# A helical minibinder against an ArsR/SmtB family transcription factor

The target was an ArsR/SmtB family transcription factor from the Rhizobium/Agrobacterium group. Its site combined nonpolar helical surfaces, an extended N-terminal segment and several charged residues, all facing a 68-residue binder with two helices.

Target sequence: MLPVVEREFHFDFKTAAVFLSAFANPSRLAVMRRLLVREWDVGSLAIEVNLSQSALSQHLKKLRDARVVTTRREAQTVYYSAVGQAAILIASLDSSQLEEDRSYVCSLYISEAVLRLPRSTDK

Starting binder: SLEEEHRRFLASLRKQAPIAEKQMDEIEARLKARGPGDKSPETIRDKKRLLFLEQKYALIIVILENNQ

Nothing here was measured: the structures were predicted, and each outcome reflects how a model rated that variant's interface. Each trial altered the best design so far, and its substitutions, always in the binder, were carried forward only where stated.

## Helix 1 and the target's P26 to R34 stretch

Trial 1 made H6Q+K48R. Binder H6 had rested against target P26, while K48 had grazed target V105 and S107. The pair was computed to be unfavorable. Q6 only brushed the proline and R48 found no steady partner, so losing the histidine ring's packing may have contributed.

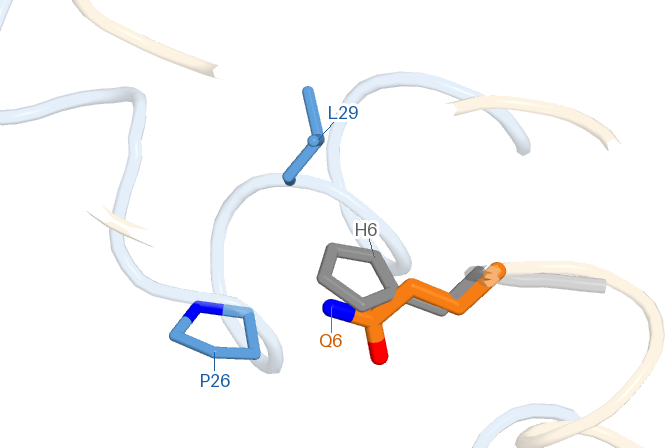
H6Q is shown near target P26 and L29, with the old side chain gray, the new one orange and target residues blue. In every panel, a dashed line is a polar contact in that particular model; the text counts only contacts that most of the models share.

Trial 2 made F9E+E65V. Binder F9 had lain against target L29, R33 and L93, and E65 against target P3. The calculation favored this variant, and both substitutions were kept. E9 still touched target L29 and replaced binder E5 as the salt-bridge partner of target R33, while V65 stayed on the proline. Either the new charge pair or the better nonpolar match to proline could have helped.

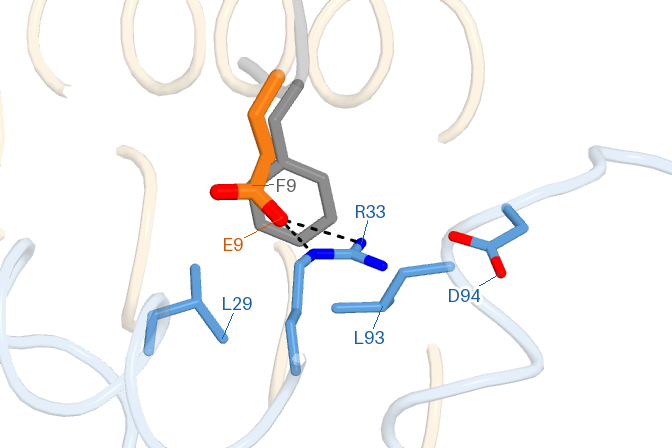
F9E is shown with target L29, R33, L93 and D94.

Trial 3 combined F52V+E54S+N67M. Binder F52 had nestled among target residues including L89, S92 and L98. E54 had lain along target F9 to F11, hydrogen bonding to H10, and N67 had bonded to the backbone of target A24. The result was far inferior by the score. V52 reached only target L98 and S103, S54 lost the histidine bonds, and M67 offered packing alone. Lost surface and lost hydrogen bonds probably both mattered.

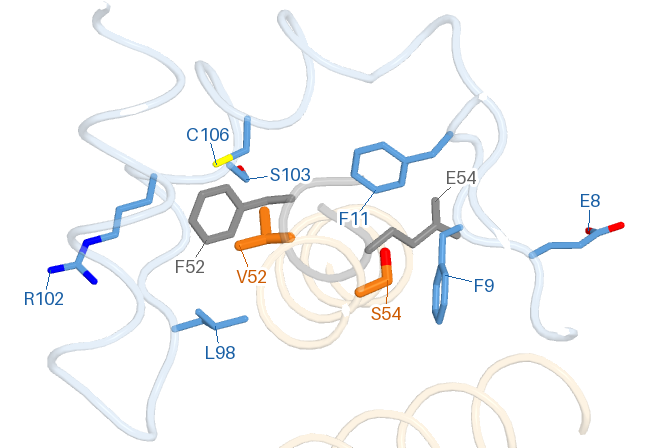
F52V and E54S are shown with target F9, F11, L98 and S103.

Trial 4 made H6Q+E9F, where H6 had touched target P26 and E9 had paired with target R33. It was predicted to be very harmful. Q6 kept the proline contact, and the restored phenylalanine again covered target L29, R33 and L93. Since V65 was still present, this suggested that glutamate mattered at position 9, although H6Q clouded the comparison.

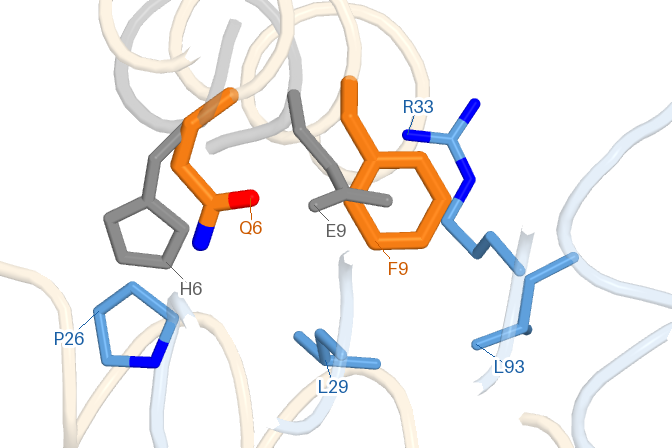
E9F and H6Q are shown with target P26, L29, R33 and L93.

## The nonpolar center and its borders

Trial 5 introduced K48Y+A58M+N66Q. Binder K48 had skimmed target S103, A58 had faced target F11 and F13, and N66 had touched target A24. The calculation disfavored the set. Y48 gained contacts with target Y104, S107 and L108, and M58 added target F9 and L20, but Q66 made only glancing contact and binder Q55 lost backbone bonds to target C106 and Y109. The larger side chains may have displaced their neighbors.

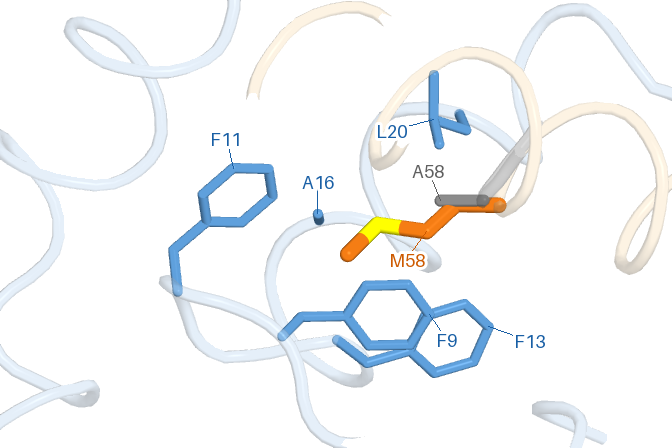
A58M is shown with target F9, F11, F13 and L20.

In trial 6, K56L+L59V, the lysine had bonded to the backbone of target S92 and S95, and the leucine had sat among target L20, F23, L89 and L93. The pair was computed to be strongly unfavorable, and the binder could not be placed reliably. Leucine cannot make lysine's side-chain hydrogen bonds, and valine may have been too short for the nonpolar patch.

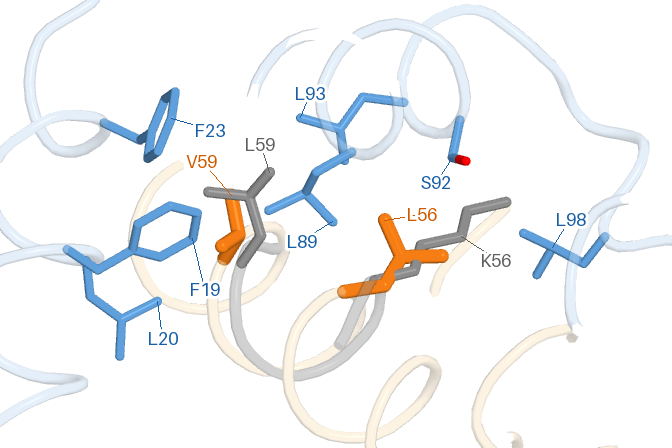
K56L and L59V are shown with target L20, F23, L89, S92 and L93.

Trial 7 made L2N+Q23E. Binder L2 had touched target V49, and Q23 had bonded to the backbone of target S96. This variant was far inferior by the score and gave no dependable complex. Asparagine may have weakened a nonpolar contact, and charged glutamate cannot donate a hydrogen bond as glutamine can.

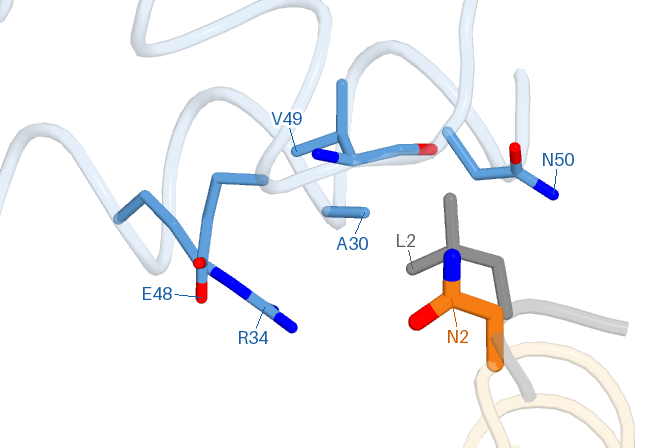
L2N is shown with target E48, V49 and N50.

Trial 8 combined H6Q+Q16N+Q55F. Binder H6 had touched target P26, and Q16 had bonded to the backbone of target L93. Q55 had lain beside target F11, bonding to the backbone of target C106, S107, Y109 and I110. The set was predicted to be helpful, and all three were carried forward. Q6 grazed the proline, N16 preserved its backbone bond, and F55 settled among target F11, A16, F19, L20, L89, I110 and V114. Filling this hydrophobic pocket was the likeliest benefit, though Q55F was never tested alone.

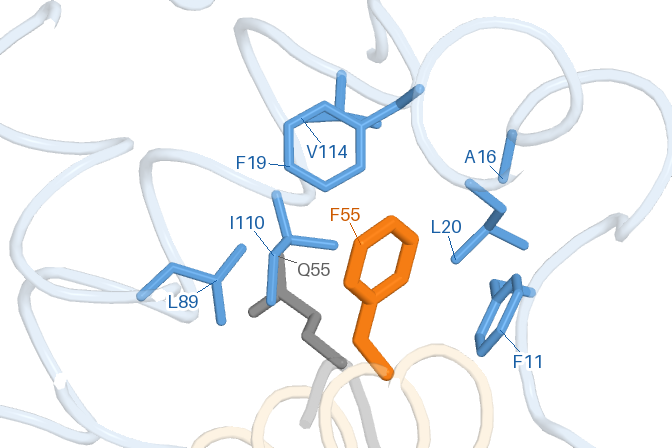
Q55F is shown with target F11, A16, F19, L20, L89, I110 and V114.

Trial 9 made L13D+M24A+E54F. Binder L13 had contacted target L93, M24 had leaned on target R7, and E54 had bonded to target H10. The calculation strongly disfavored the variant and left its position uncertain. A charge beside leucine, reduced packing and the loss of glutamate's hydrogen bonds were all plausible costs.

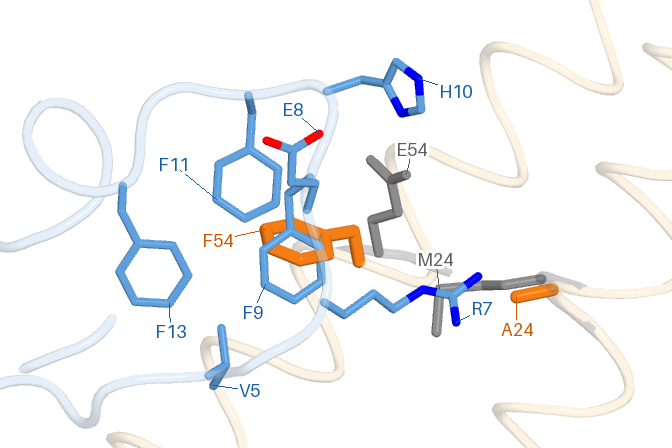
E54F and M24A, overlaid on the earlier design's pose, are shown with target R7, F9, H10 and F11.

Trial 10 made F52Y+I61L. Binder F52 had occupied a site lined by target L89, S92, L98, R102, S103 and C106, and I61 had touched target P3. The pair was superior by the score, and both were retained. Y52 preserved most of the ring's contacts and added a hydrogen bond to target S92, while L61 reached target V5 as well as P3. Either conservative change could have refined the fit.

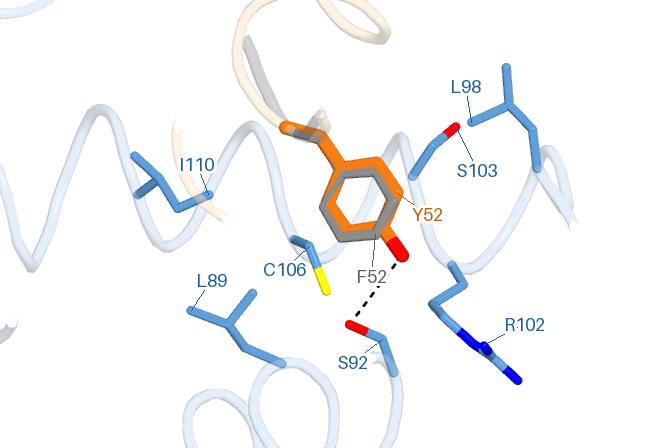
F52Y is shown with target L89, S92, L98, S103 and C106.

Trial 11 tested F55Y+I60L, where F55 had filled the hydrophobic pocket and I60 had touched target L93. It was predicted to be very harmful. L60 kept that contact, but Y55 lost target L20, L89, I110 and V114 while gaining L115. Unlike the hydroxyl at position 52, this one showed no hydrogen bond to the target and probably suited its nonpolar surroundings poorly.

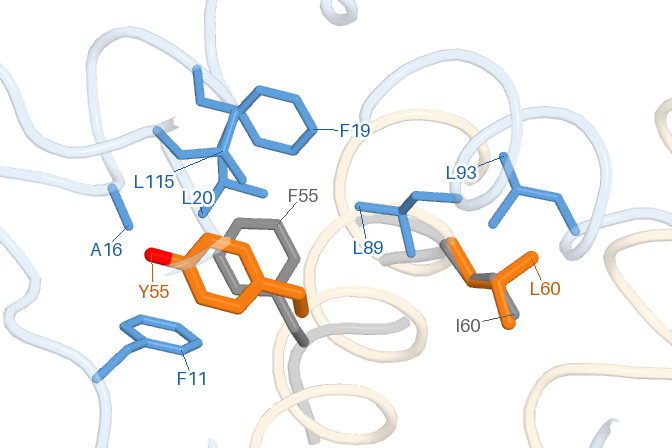
F55Y and I60L are shown with target F11, A16, F19, L93 and L115.

## The charged rim and the target's N-terminal segment

Trial 12 made M24I+I44L. Binder M24 had rested on target R7, while I44 had no lasting partner. The pair was predicted to be harmless but brought no clear gain and was not kept. I24 only brushed the arginine and L44 grazed target K123, suggesting that neither position contributed much.

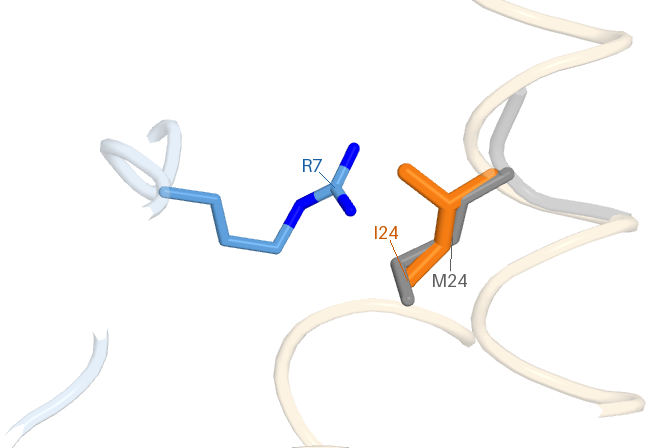
M24I is shown with target R7.

Trial 13 combined E9F+I44Q+L51K. Binder E9 had paired with target R33, I44 had made no steady contact, and L51 had touched target F11, I110 and S111. The set was computed to be highly unfavorable. Position 9 again traded its salt bridge for packing, Q44 stayed unengaged, and K51 merely skimmed target H10. This echoed trial 4, although losing leucine's contacts could have been equally costly.

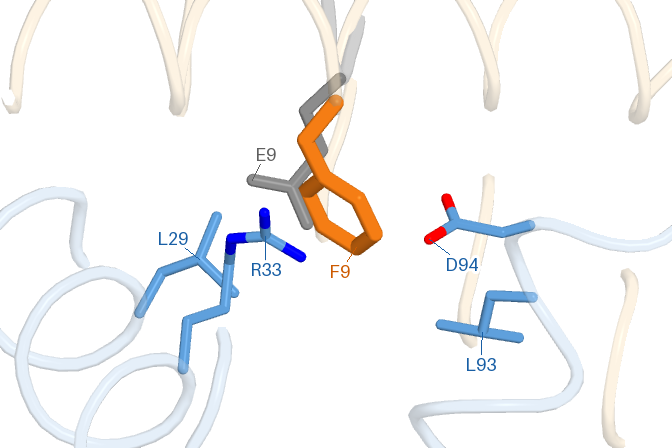
E9F is shown with target L29, R33, L93 and D94.

Trial 14 introduced Y52W+I60H+L61K. Binder Y52 had bonded to target S92, I60 had touched target L93, and L61 had covered target P3 and V5. The variant was far inferior by the score, with no trustworthy arrangement of the two chains. Tryptophan may have been too bulky, and the other substitutions set polar groups against nonpolar partners.

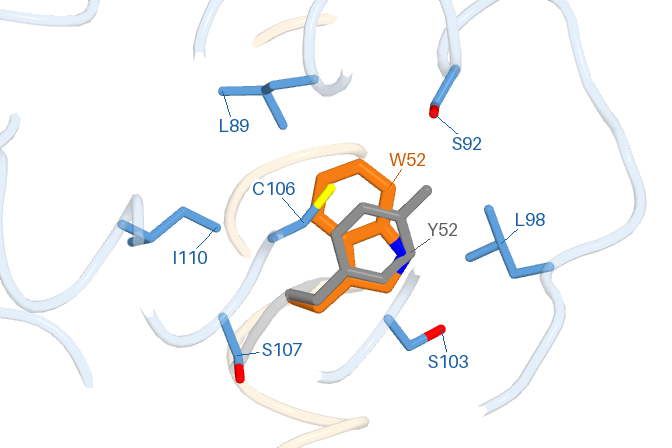
Y52W is shown with target L89, S92, L98 and C106.

Trial 15 made E5R+E28Q+E54K. These glutamates had formed, respectively, a salt bridge to target R34, another to target R7, and hydrogen bonds to target H10. The calculation heavily disfavored the set and could not settle on a complex. Removing acids and adding positive charges probably spoiled the match to these basic and polar partners.

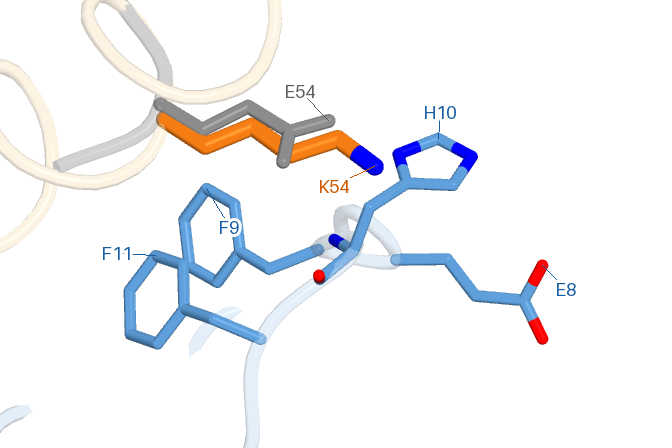
E54K, overlaid on the earlier design's pose, is shown with target E8, F9, H10 and F11.

Trial 16 tested E5V+R45A+L50W. Binder E5 had paired with target R34, while R45 and L50 had only grazed target E100 and H10, respectively. The combination was predicted to be harmful. W50 lay against the histidine, but V5 and A45 had no steady partners. The added packing apparently did not repay the lost charge interactions.

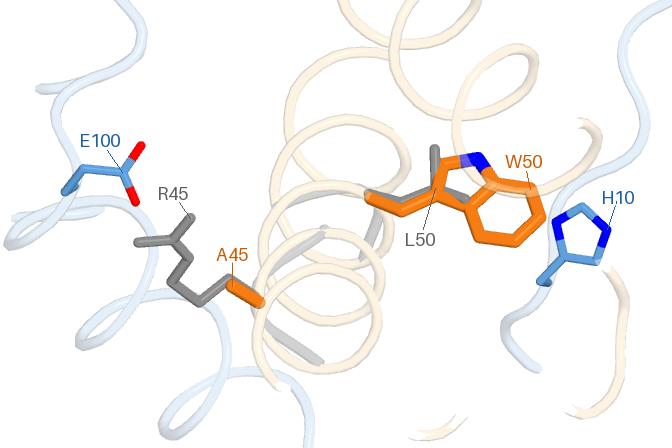
L50W and R45A are shown with target H10 and E100.

## The contact face of helix 2

Trial 17 made I19F+A58Q+I63M. Binder I19 had touched target S96, A58 had faced target F9 and F13, and I63 had met target L29. The set was computed to be very unfavorable and yielded no reliable placement. As in trial 5, a longer side chain at position 58 may have crowded the interface, though neither trial isolated it.

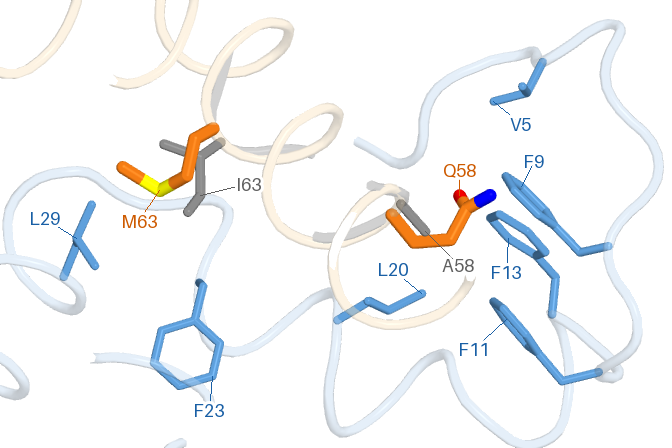
A58Q and I63M, overlaid on the earlier design's pose, are shown with target F9, F11, F13 and L29.

In trial 18, E28W+L59F, the glutamate had paired with target R7, and the leucine had fitted against target L20, F23 and L93. The pair was strongly disfavored by the calculation, and its contacts could not be assigned. Removing the salt bridge or overfilling the leucine's site could explain this. Together with trial 6, it hinted at a narrow size preference at position 59.

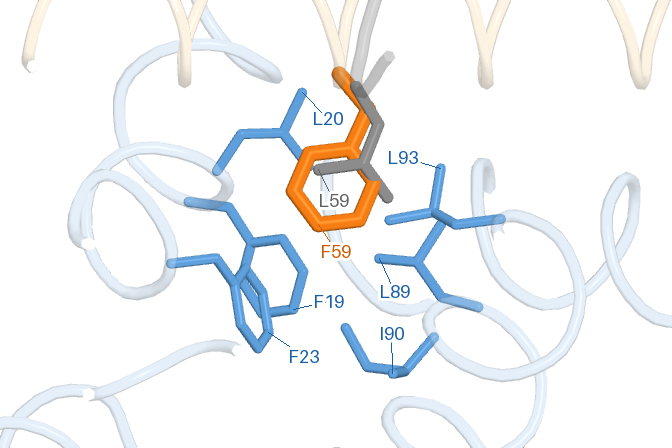
L59F is shown with target L20, F23, L89 and L93.

Trial 19 made R49I+L51E. Binder R49 had formed a salt bridge with target E100, and L51 had lain against target F11, I110 and S111. The variant was far inferior by the score. I49 touched target L98, E100 and S103 without a charge pair, and E51 scarcely reached target S107 and S111. Both charges tried at position 51 had lost its packing, suggesting a preference for a nonpolar residue.

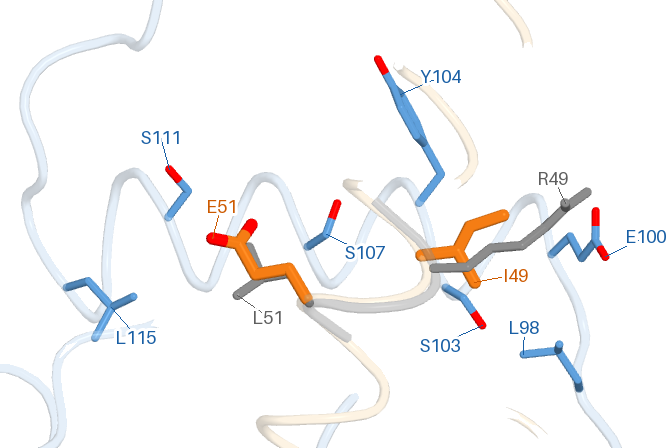
L51E and R49I are shown with target L98, E100, S103, S107 and S111.

## The whole interface

The best design overall came from trial 10 and carried H6Q+F9E+Q16N+F52Y+Q55F+I61L+E65V. It was far superior to the start by the score, and its interface was predicted with confidence.

Final binder: SLEEEQRRELASLRKNAPIAEKQMDEIEARLKARGPGDKSPETIRDKKRLLYLEFKYALILVILVNNQ

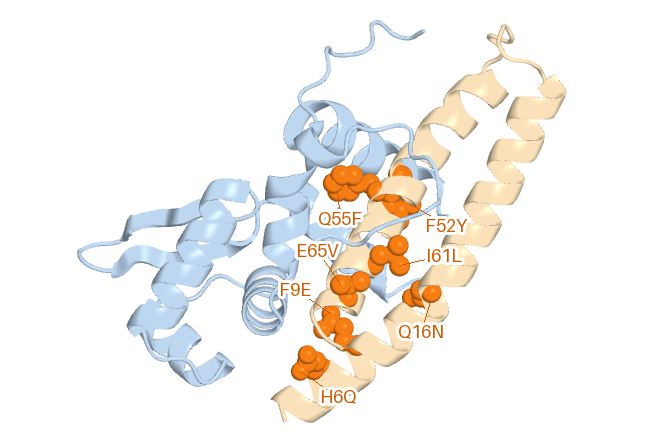
The final complex is shown with the target pale blue, the binder pale orange and side chains that differ from the start as orange spheres.

The predictions favored a closely fitted nonpolar face on helix 2. It had phenylalanine at binder position 55 in the hydrophobic pocket, tyrosine at 52 within reach of target S92, leucines at 51, 59 and 61, and a small alanine at 58.

Around that face, they favored polar side chains with specific partners. Binder E9 and E5 paired with target R33 and R34, binder E21, D25 and E28 with target R7, and binder R49 with target E100. Binder E54 bonded to target H10, while binder N16, Q23 and K56 engaged the target backbone between S92 and S96.

The calculation disfavored variants that put charge or a hydroxyl against nonpolar sites, enlarged position 58, resized 59, or gave up salt bridges and hydrogen bonds at the rim, even when they gained packing. Because every trial changed several residues, these individual preferences remained inferences.